# A helical minibinder against McjD

The starting design is a 72-residue minibinder that lays two helices across the ABC transporter domain of Escherichia coli McjD, the exporter of microcin J25. All the complexes here are computed models, and every binding outcome is a prediction drawn from them, not a measurement.

Target: LSIRELSFSYSDDKKILNSVSLDLFTGKMYSLTGPSGSGKSTLVKIISGYYKNYFGDIYLNDISLRNISDEDLNDAIYYLTQDDYIFMDTLRFNLRLANYDASENEIFKVLKLANLSVVNNEPVSLDTHLINRGNNYSGGQKQRISLARLFLRKPAIIIIDEATSALDYINESEILSSIRTHFPDALIINISHRINLLECSDCVYVLNEGNIVASGHFRDLMVSNEYISGLASV

Starting design: GLEEEIERLKAKIRFARRLMRDLRREVKSDDVSEDEKERIKTLKIHIGRHDDLIQRALKIVQKRYEKEKRNQ

Structure prediction before any mutation:
Amino acid sequence: LSIRELSFSYSDDKKILNSVSLDLFTGKMYSLTGPSGSGKSTLVKIISGYYKNYFGDIYLNDISLRNISDEDLNDAIYYLTQDDYIFMDTLRFNLRLANYDASENEIFKVLKLANLSVVNNEPVSLDTHLINRGNNYSGGQKQRISLARLFLRKPAIIIIDEATSALDYINESEILSSIRTHFPDALIINISHRINLLECSDCVYVLNEGNIVASGHFRDLMVSNEYISGLASV
Amino acid sequence: GLEEEIERLKAKIRFARRLMRDLRREVKSDDVSEDEKERIKTLKIHIGRHDDLIQRALKIVQKRYEKEKRNQ
């Protein structure tokens, strides 16, 4: 995944991204961090195909994102988010959206991986009817449905955005470890300010006001970057 | 049967498309902040991606139904 001089504005007056260039490689985990409003979520939404009115170029294996169909992009990239929609239908239906032909064995495997094998102290039933956009499930349980969909989709690029994922702090590293184990060739882009996630990343990028202002391993940035040093301070 | 599954999938497509139209109208409202408009646009995209997946599933089931009908 190659990004070349990417610029973006939601409106005519304010640039959110200002000529951003970076290269991201499969089989690696990158963390994107920085102050609120620095353009982190906007960058990954553009990569995910949410916005098309950007300047610059984005290439997936030498193919411009502008020449990739929305269907193919949706197959290649999974953006793990709490804003994902849950239909008023069975759990089975909501999981089969990700892979219509998935066997019951595969579905139960991904439910176990997503830590959703037990709901309200009872084994989960695929025929459980989800109501009010999944309101008979907790917020964390709804996010685990989205995670189960991820395991069924088997994407090449996985995006985890702290602001939109609602993952529990204790469970977040376990979930990332599970993703890395089951998708060792996937490119993982993690938006986070949490030190344990930054530390286990292959490379950290610091955004500020739409610009990449620093990059490198967490340990090096701890010494050289004030934002990163501030995250690590008690 | 397959006929019931086809109708179930068609109903979900109609629901998803109605919801996307409703969200499109909400984005044009003057009472909604720019931050809220961007959140609604994002949600609409997610529903549209699910609509595309349901359409794929519908094609699979329709193909199976037509194959069974020809074999009768």

The binder's first helix runs from target Tyr100, past Asp89 and Phe93, to Phe87 and Tyr85. Its second helix starts near target Tyr50 and Tyr51, crosses Asp84 and Leu97, and ends beside Tyr100 and Asp101. Each mutant is built on the best design so far and compared with it, and all mutations are in the binder.

## The ends of the interface

Glu38Asp is predicted to leave binding about the same, and is not kept. The shorter acid still hydrogen-bonds to target Tyr51 but exchanges contact with Tyr10 for a salt bridge to Lys45, apparently an even trade.

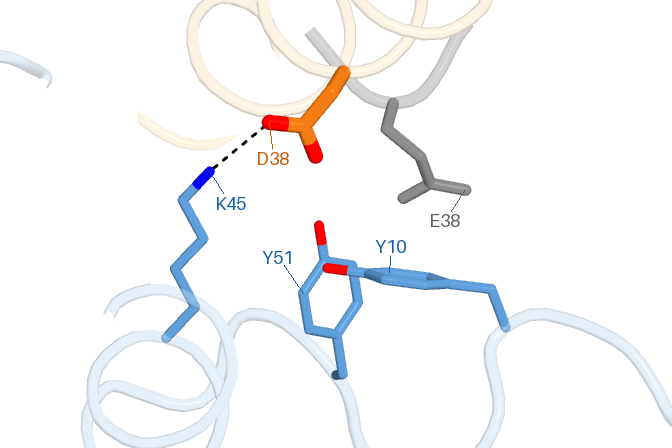
Glu38Asp, with the old side chain in gray, the new one in orange, and target Tyr10, Lys45 and Tyr51 in blue. These views use one predicted model apiece and draw its polar contacts as dashes; the description keeps to bonds found in a majority of the models.

Glu5Val + Glu38Ile is predicted to bind far worse. The glutamates hydrogen-bond to target Tyr100 and Tyr51, respectively, at opposite ends of the site, and neither hydrocarbon replacement can do that. The mutant cannot be placed reliably on the target, and the two effects cannot be separated.

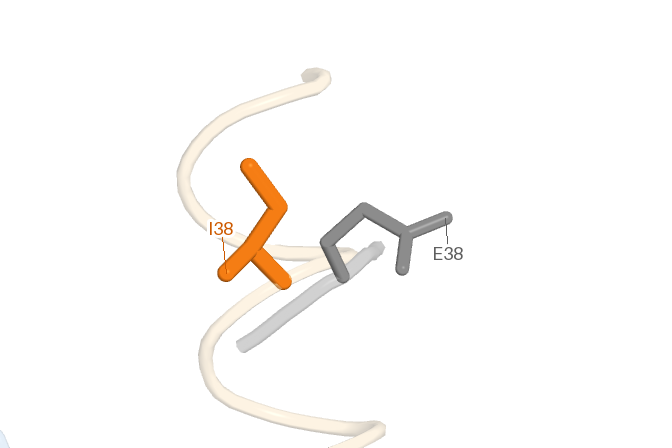
Glu38Ile, with the old binder overlaid on the new pose and no target residue near enough to draw.

Arg8Val is predicted to weaken binding slightly. Arginine pairs with target Asp89 and leans on Phe93, whereas valine makes no lasting contact. Binder Lys12 also loses its hydrogen bond to the backbone of target Met88.

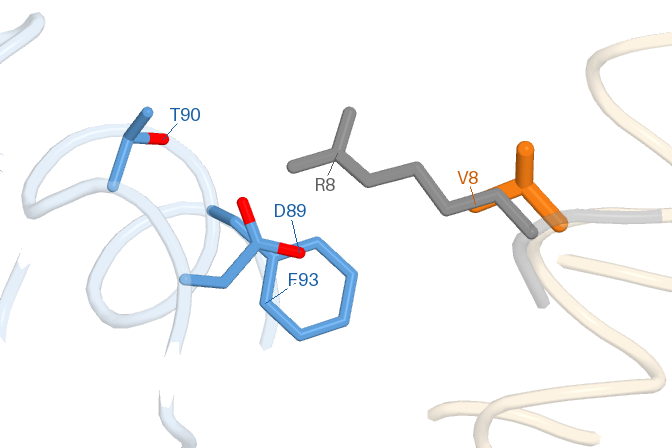
Arg8Val beside target Asp89, Thr90 and Phe93.

Arg8Pro + Ile47Thr is predicted to impair binding severely, and yields no dependable model of the complex. Proline may disrupt the first helix, while threonine puts a smaller, polar group where isoleucine rests on target Tyr85. Either could be responsible.

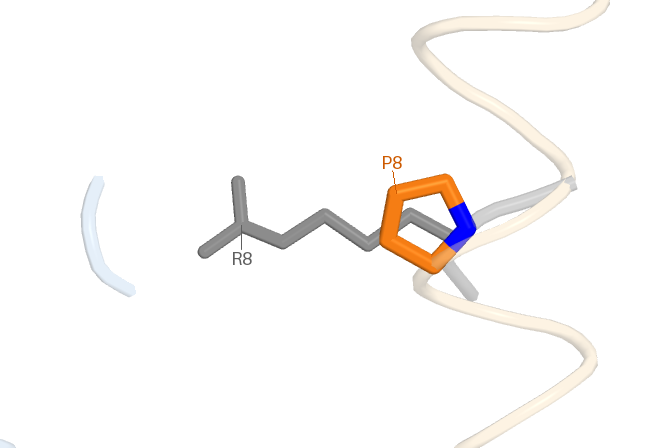
Arg8Pro, with the old binder superposed on the new pose and no target residue within drawing range.

## The polar patch around target Asn74

With Arg56Tyr, the design is predicted to bind much worse. Arg56 forms salt bridges with target Glu71 and Asp75, although it also sits near the positive Arg153. Where tyrosine would lie is uncertain, but the loss suggests that pairing with the acids outweighs that repulsion.

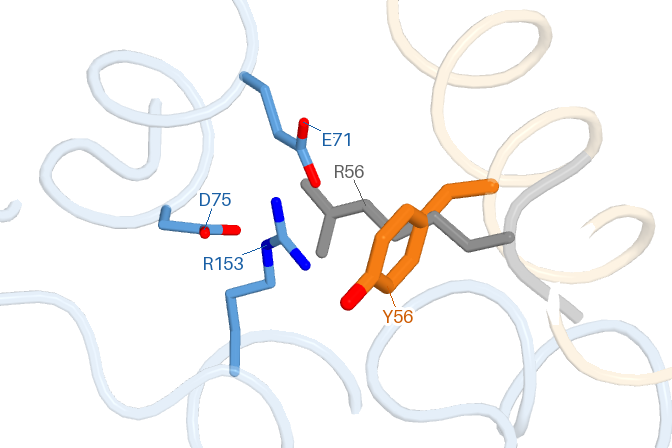
Arg56Tyr with target Glu71, Asp75 and Arg153.

Glu38Asn + Arg49Ser is predicted to weaken binding greatly, leaving the binder's position unresolved. The pair removes both the charge near target Tyr51 and a long arginine that hydrogen-bonds to the backbone of target Ser48 while lying against Tyr50 and Asn74.

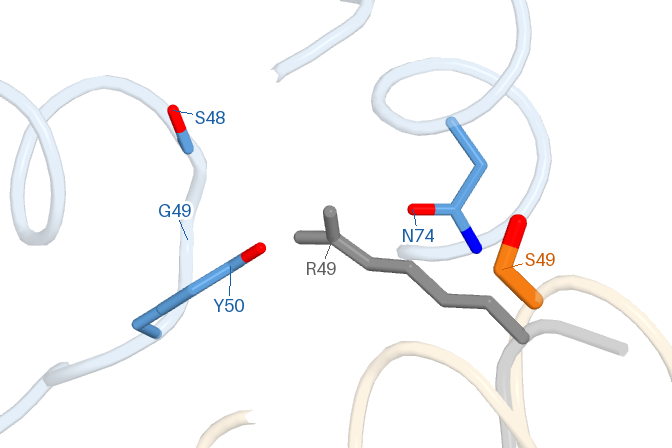
Arg49Ser in the double mutant, with target Ser48, Gly49, Tyr50 and Asn74.

## The aromatic surface and its rim

Glu5Val + Ile54Val is predicted to bind far worse, with no trustworthy arrangement of the complex. Valine at position 5 cannot make the side-chain hydrogen bond to target Tyr100, and trimming Ile54 may loosen the fit against target Phe87 and Leu97. Glu5Val features in two poor pairs, but neither isolates it.

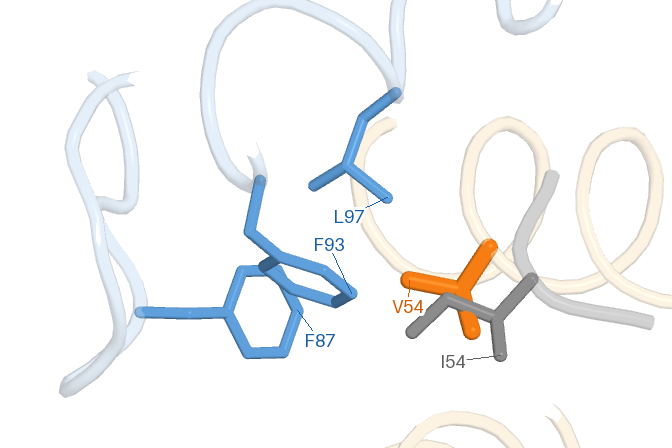
Ile54Val near target Phe87, Phe93 and Leu97.

Together, Glu5Lys + Phe15Ala are predicted to impair binding sharply. One reverses the charge beside target Tyr100, and the other removes the ring that covers target Tyr85 and Phe87. Both are plausible costs, though the model is too uncertain to show new contacts.

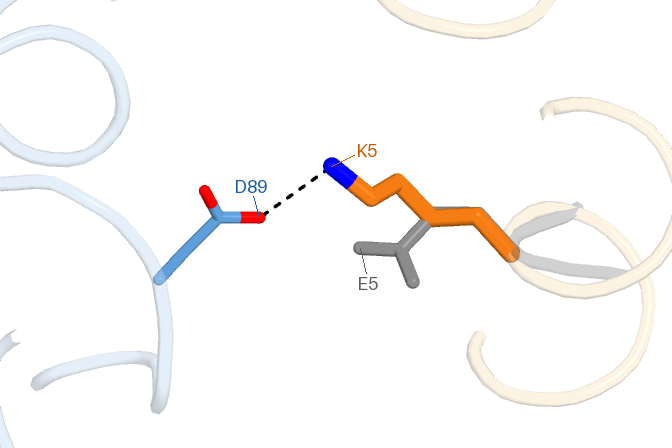
Glu5Lys and target Asp89, with the old binder overlaid on the new pose.

Arg8Ser is predicted to make little difference to binding, so the starting design stays. Serine gives up target Asp89 and Phe93, as valine does, but binder Glu5 gains a salt bridge to target Arg96 and binder Leu9 meets target Tyr100. These gains may compensate, and the arginine seems dispensable.

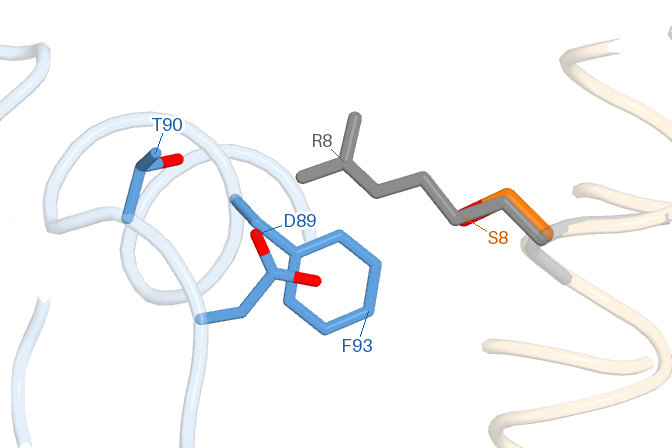
Arg8Ser beside target Asp89, Thr90 and Phe93.

## Between target Ser48 and Asn74

Arg49Ser on its own is predicted to bind worse. Serine is probably too short to span target Ser48, Tyr50 and Asn74, although no reliable pose confirms this. The loss is smaller than with Glu38Asn added, suggesting that the asparagine contributes to that pair's result.

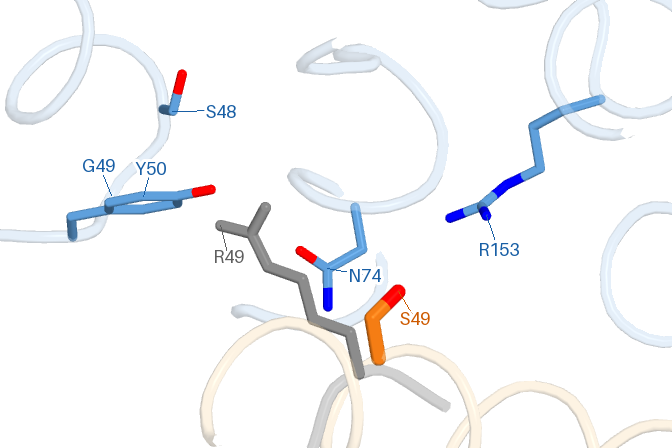
Arg49Ser alone, with target Ser48, Gly49, Tyr50, Asn74 and Arg153.

Arg49Gln is predicted to bind about as well as the best design so far, and is not carried forward. Glutamine lets go of target Ser48 and Tyr50 but stays against Asn74, adding a hydrogen bond to it through the binder backbone. Taken with serine, this suggests that length matters more than charge here.

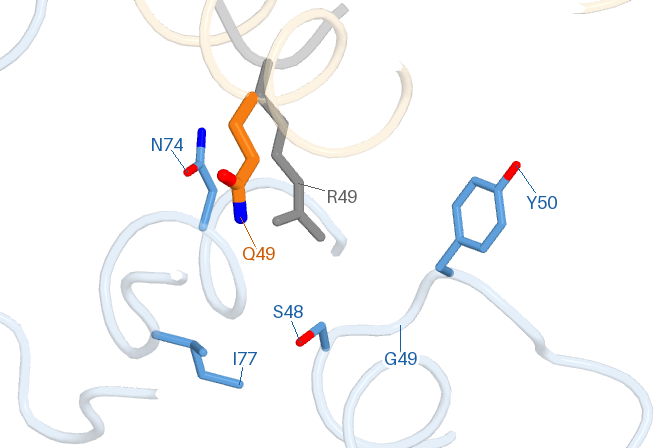
Arg49Gln among target Ser48, Gly49, Tyr50, Asn74 and Ile77.

## Around target Lys45 and Asp89

Arg8His + Glu38Asp is predicted to improve binding and becomes the best design so far. Histidine keeps contact with target Phe93 and replaces the Asp89 salt bridge with a hydrogen bond, while aspartate again engages target Lys45 and Tyr51. Since Glu38Asp alone changes little, histidine appears to supply the difference, either by itself or in concert with the aspartate.

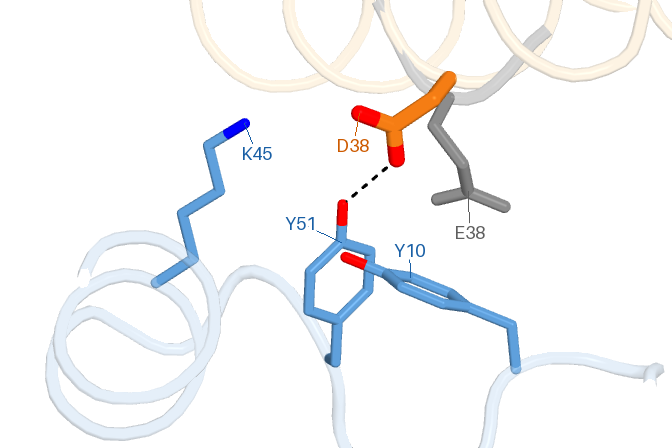
Glu38Asp in the double mutant, with target Tyr10, Lys45 and Tyr51.

Adding Lys41Glu + Ile47Leu is predicted to strengthen binding, and both mutations are kept. Lys41 has no stable partner, whereas glutamate lies against target Lys45 and Tyr50 and hydrogen-bonds to the latter. An acid should suit that lysine's neighbourhood better than another base. Leu47 rests on target Tyr85 as isoleucine does, so the charge reversal is the more visible change, but its share is not isolated.

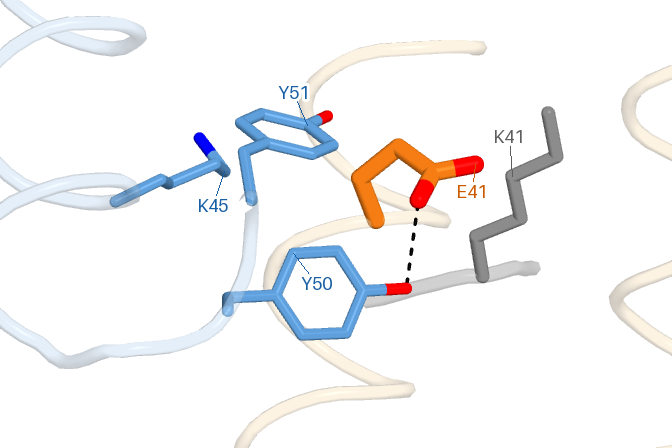
Lys41Glu with target Lys45, Tyr50 and Tyr51.

## Along the second helix

Thr42Ile + Ile54Leu is predicted to bind much worse. In the best design so far, Thr42 hydrogen-bonds to target Lys45 and sits against Tyr79, Thr81 and Asp83; isoleucine lacks the hydroxyl and touches Tyr50 instead. Leu54 holds target Leu97 but loses Phe87, and binder Asp38 loses its bonds to target Ser41 and Lys45. The fit seems disturbed at both sites.

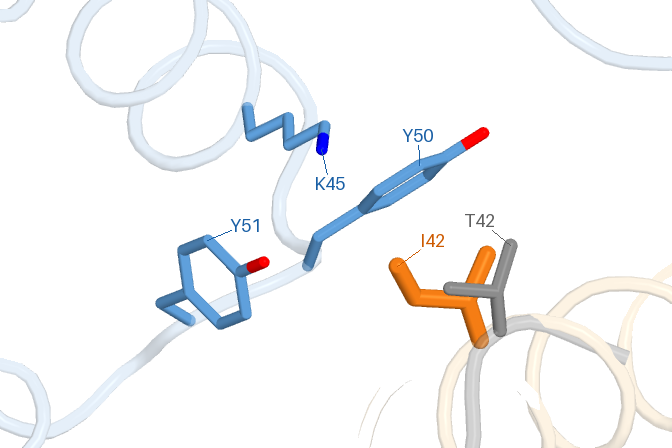
Thr42Ile with target Lys45, Tyr50 and Tyr51, the old binder superposed on the new pose.

His46Gln is predicted to impair binding. Histidine lies against target Tyr79 and hydrogen-bonds to Thr81 and Asp84. Glutamine keeps the Thr81 bond and reaches the Tyr79 backbone, but loses the ring packing and the Asp84 bond. Binder Arg49 also releases the backbone of target Ser48 and Ile77, so the rigid imidazole may help organize this stretch.

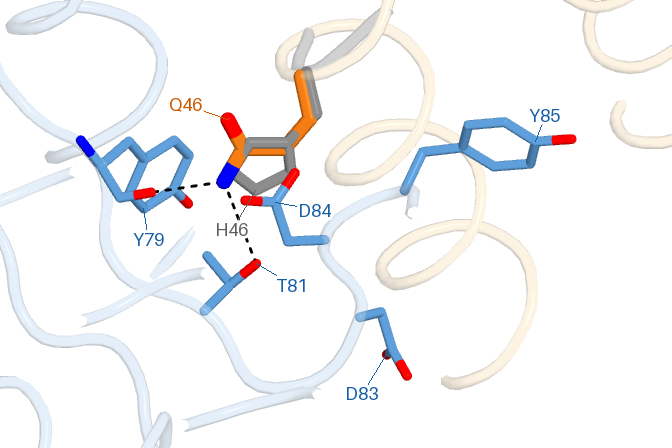
His46Gln among target Tyr79, Thr81, Asp83, Asp84 and Tyr85.

Leu53Ile + Ile60Asn is predicted to weaken binding greatly. Moving the branch point at position 53 preserves contact with target Leu97 but not Arg153, and the polar Asn60 no longer rests on target Tyr100. Farther away, binder Glu41 parts from target Tyr50, hinting that the helix sits differently.

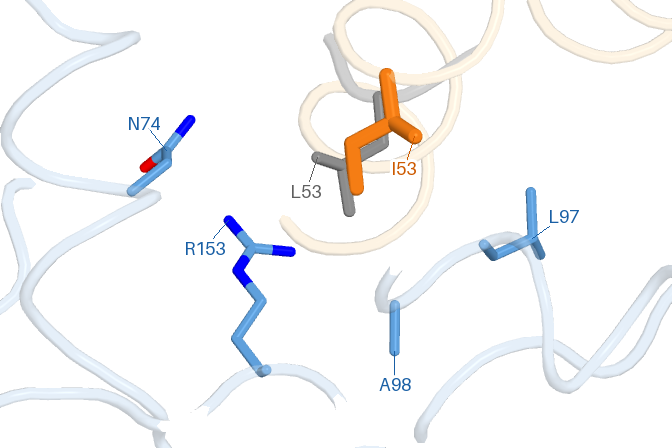
Leu53Ile with target Asn74, Leu97, Ala98 and Arg153.

With Asp38His + Arg64Tyr, the design is predicted to bind far worse. His38 offers target Lys45 a hydrogen bond in place of a salt bridge and loses Ser41, while Tyr64 finds nothing to replace arginine's pairing with target Asp101. Losing a charge pair at each end of the helix is a likely explanation.

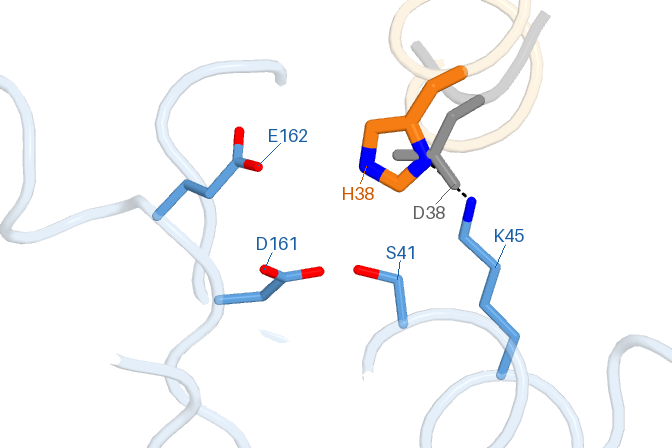
Asp38His near target Ser41, Lys45, Asp161 and Glu162.

Lys44Leu is predicted to bind better and is kept. Lysine hydrogen-bonds to target Tyr50, whereas leucine settles against it, probably giving the aromatic ring a more suitable nonpolar neighbour. Binder Glu41 meanwhile moves its hydrogen bond from target Tyr50 to Tyr51 and gains a salt bridge with Lys45.

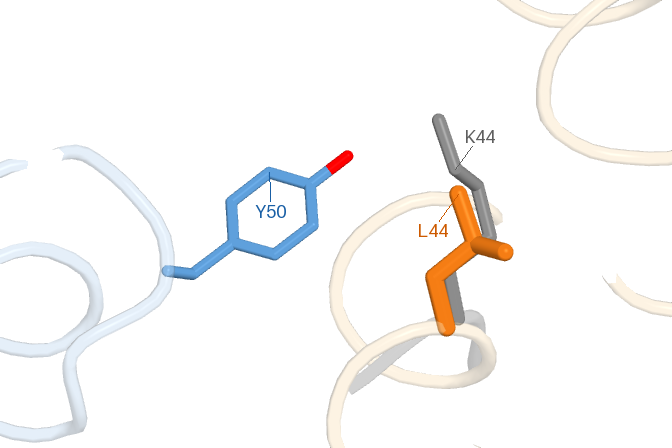
Lys44Leu beside target Tyr50.

## The whole interface

The best design overall carries Arg8His + Glu38Asp + Lys41Glu + Lys44Leu + Ile47Leu. It is predicted to bind far better than the start, and its interface is modelled with confidence.

Final design: GLEEEIEHLKAKIRFARRLMRDLRREVKSDDVSEDEKDRIETLLIHLGRHDDLIQRALKIVQKRYEKEKRNQ

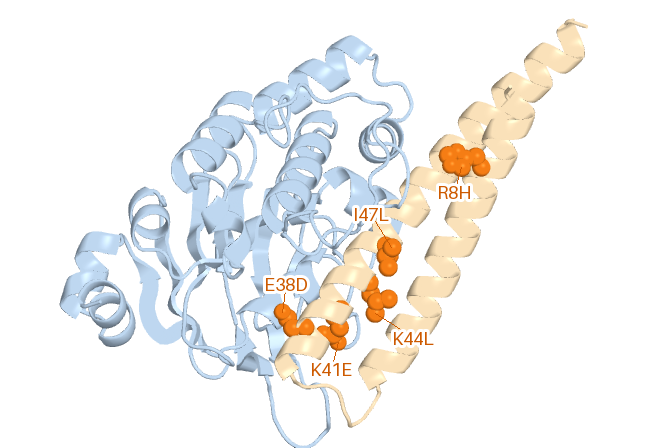
The final complex, with the target in pale blue, the binder in pale orange, and side chains that differ from the start as orange spheres.

The predictions favor acids at binder positions 38 and 41 around target Lys45, with leucine at 44 against target Tyr50. In the polar middle, they favor histidine at 46 for target Thr81 and Asp84, a long polar side chain at 49 for target Asn74, and arginine at 56 for target Glu71 and Asp75. Position 8 is more tolerant, with histidine preferred in the company of Asp38.

Other preferences rest on paired mutations and are less certain. The favored design covers target Tyr85, Phe87 and Leu97 with binder Phe15, Leu47, Leu53 and Ile54. It also keeps binder Thr42 against target Tyr79, binder Glu5 and Ile60 on target Tyr100, and binder Arg64 paired with target Asp101. The predictions argue against proline within the first helix, against shrinking or rebranching the side chains over target Phe87 and Leu97, and against exchanging the second helix's salt bridges for aromatic rings.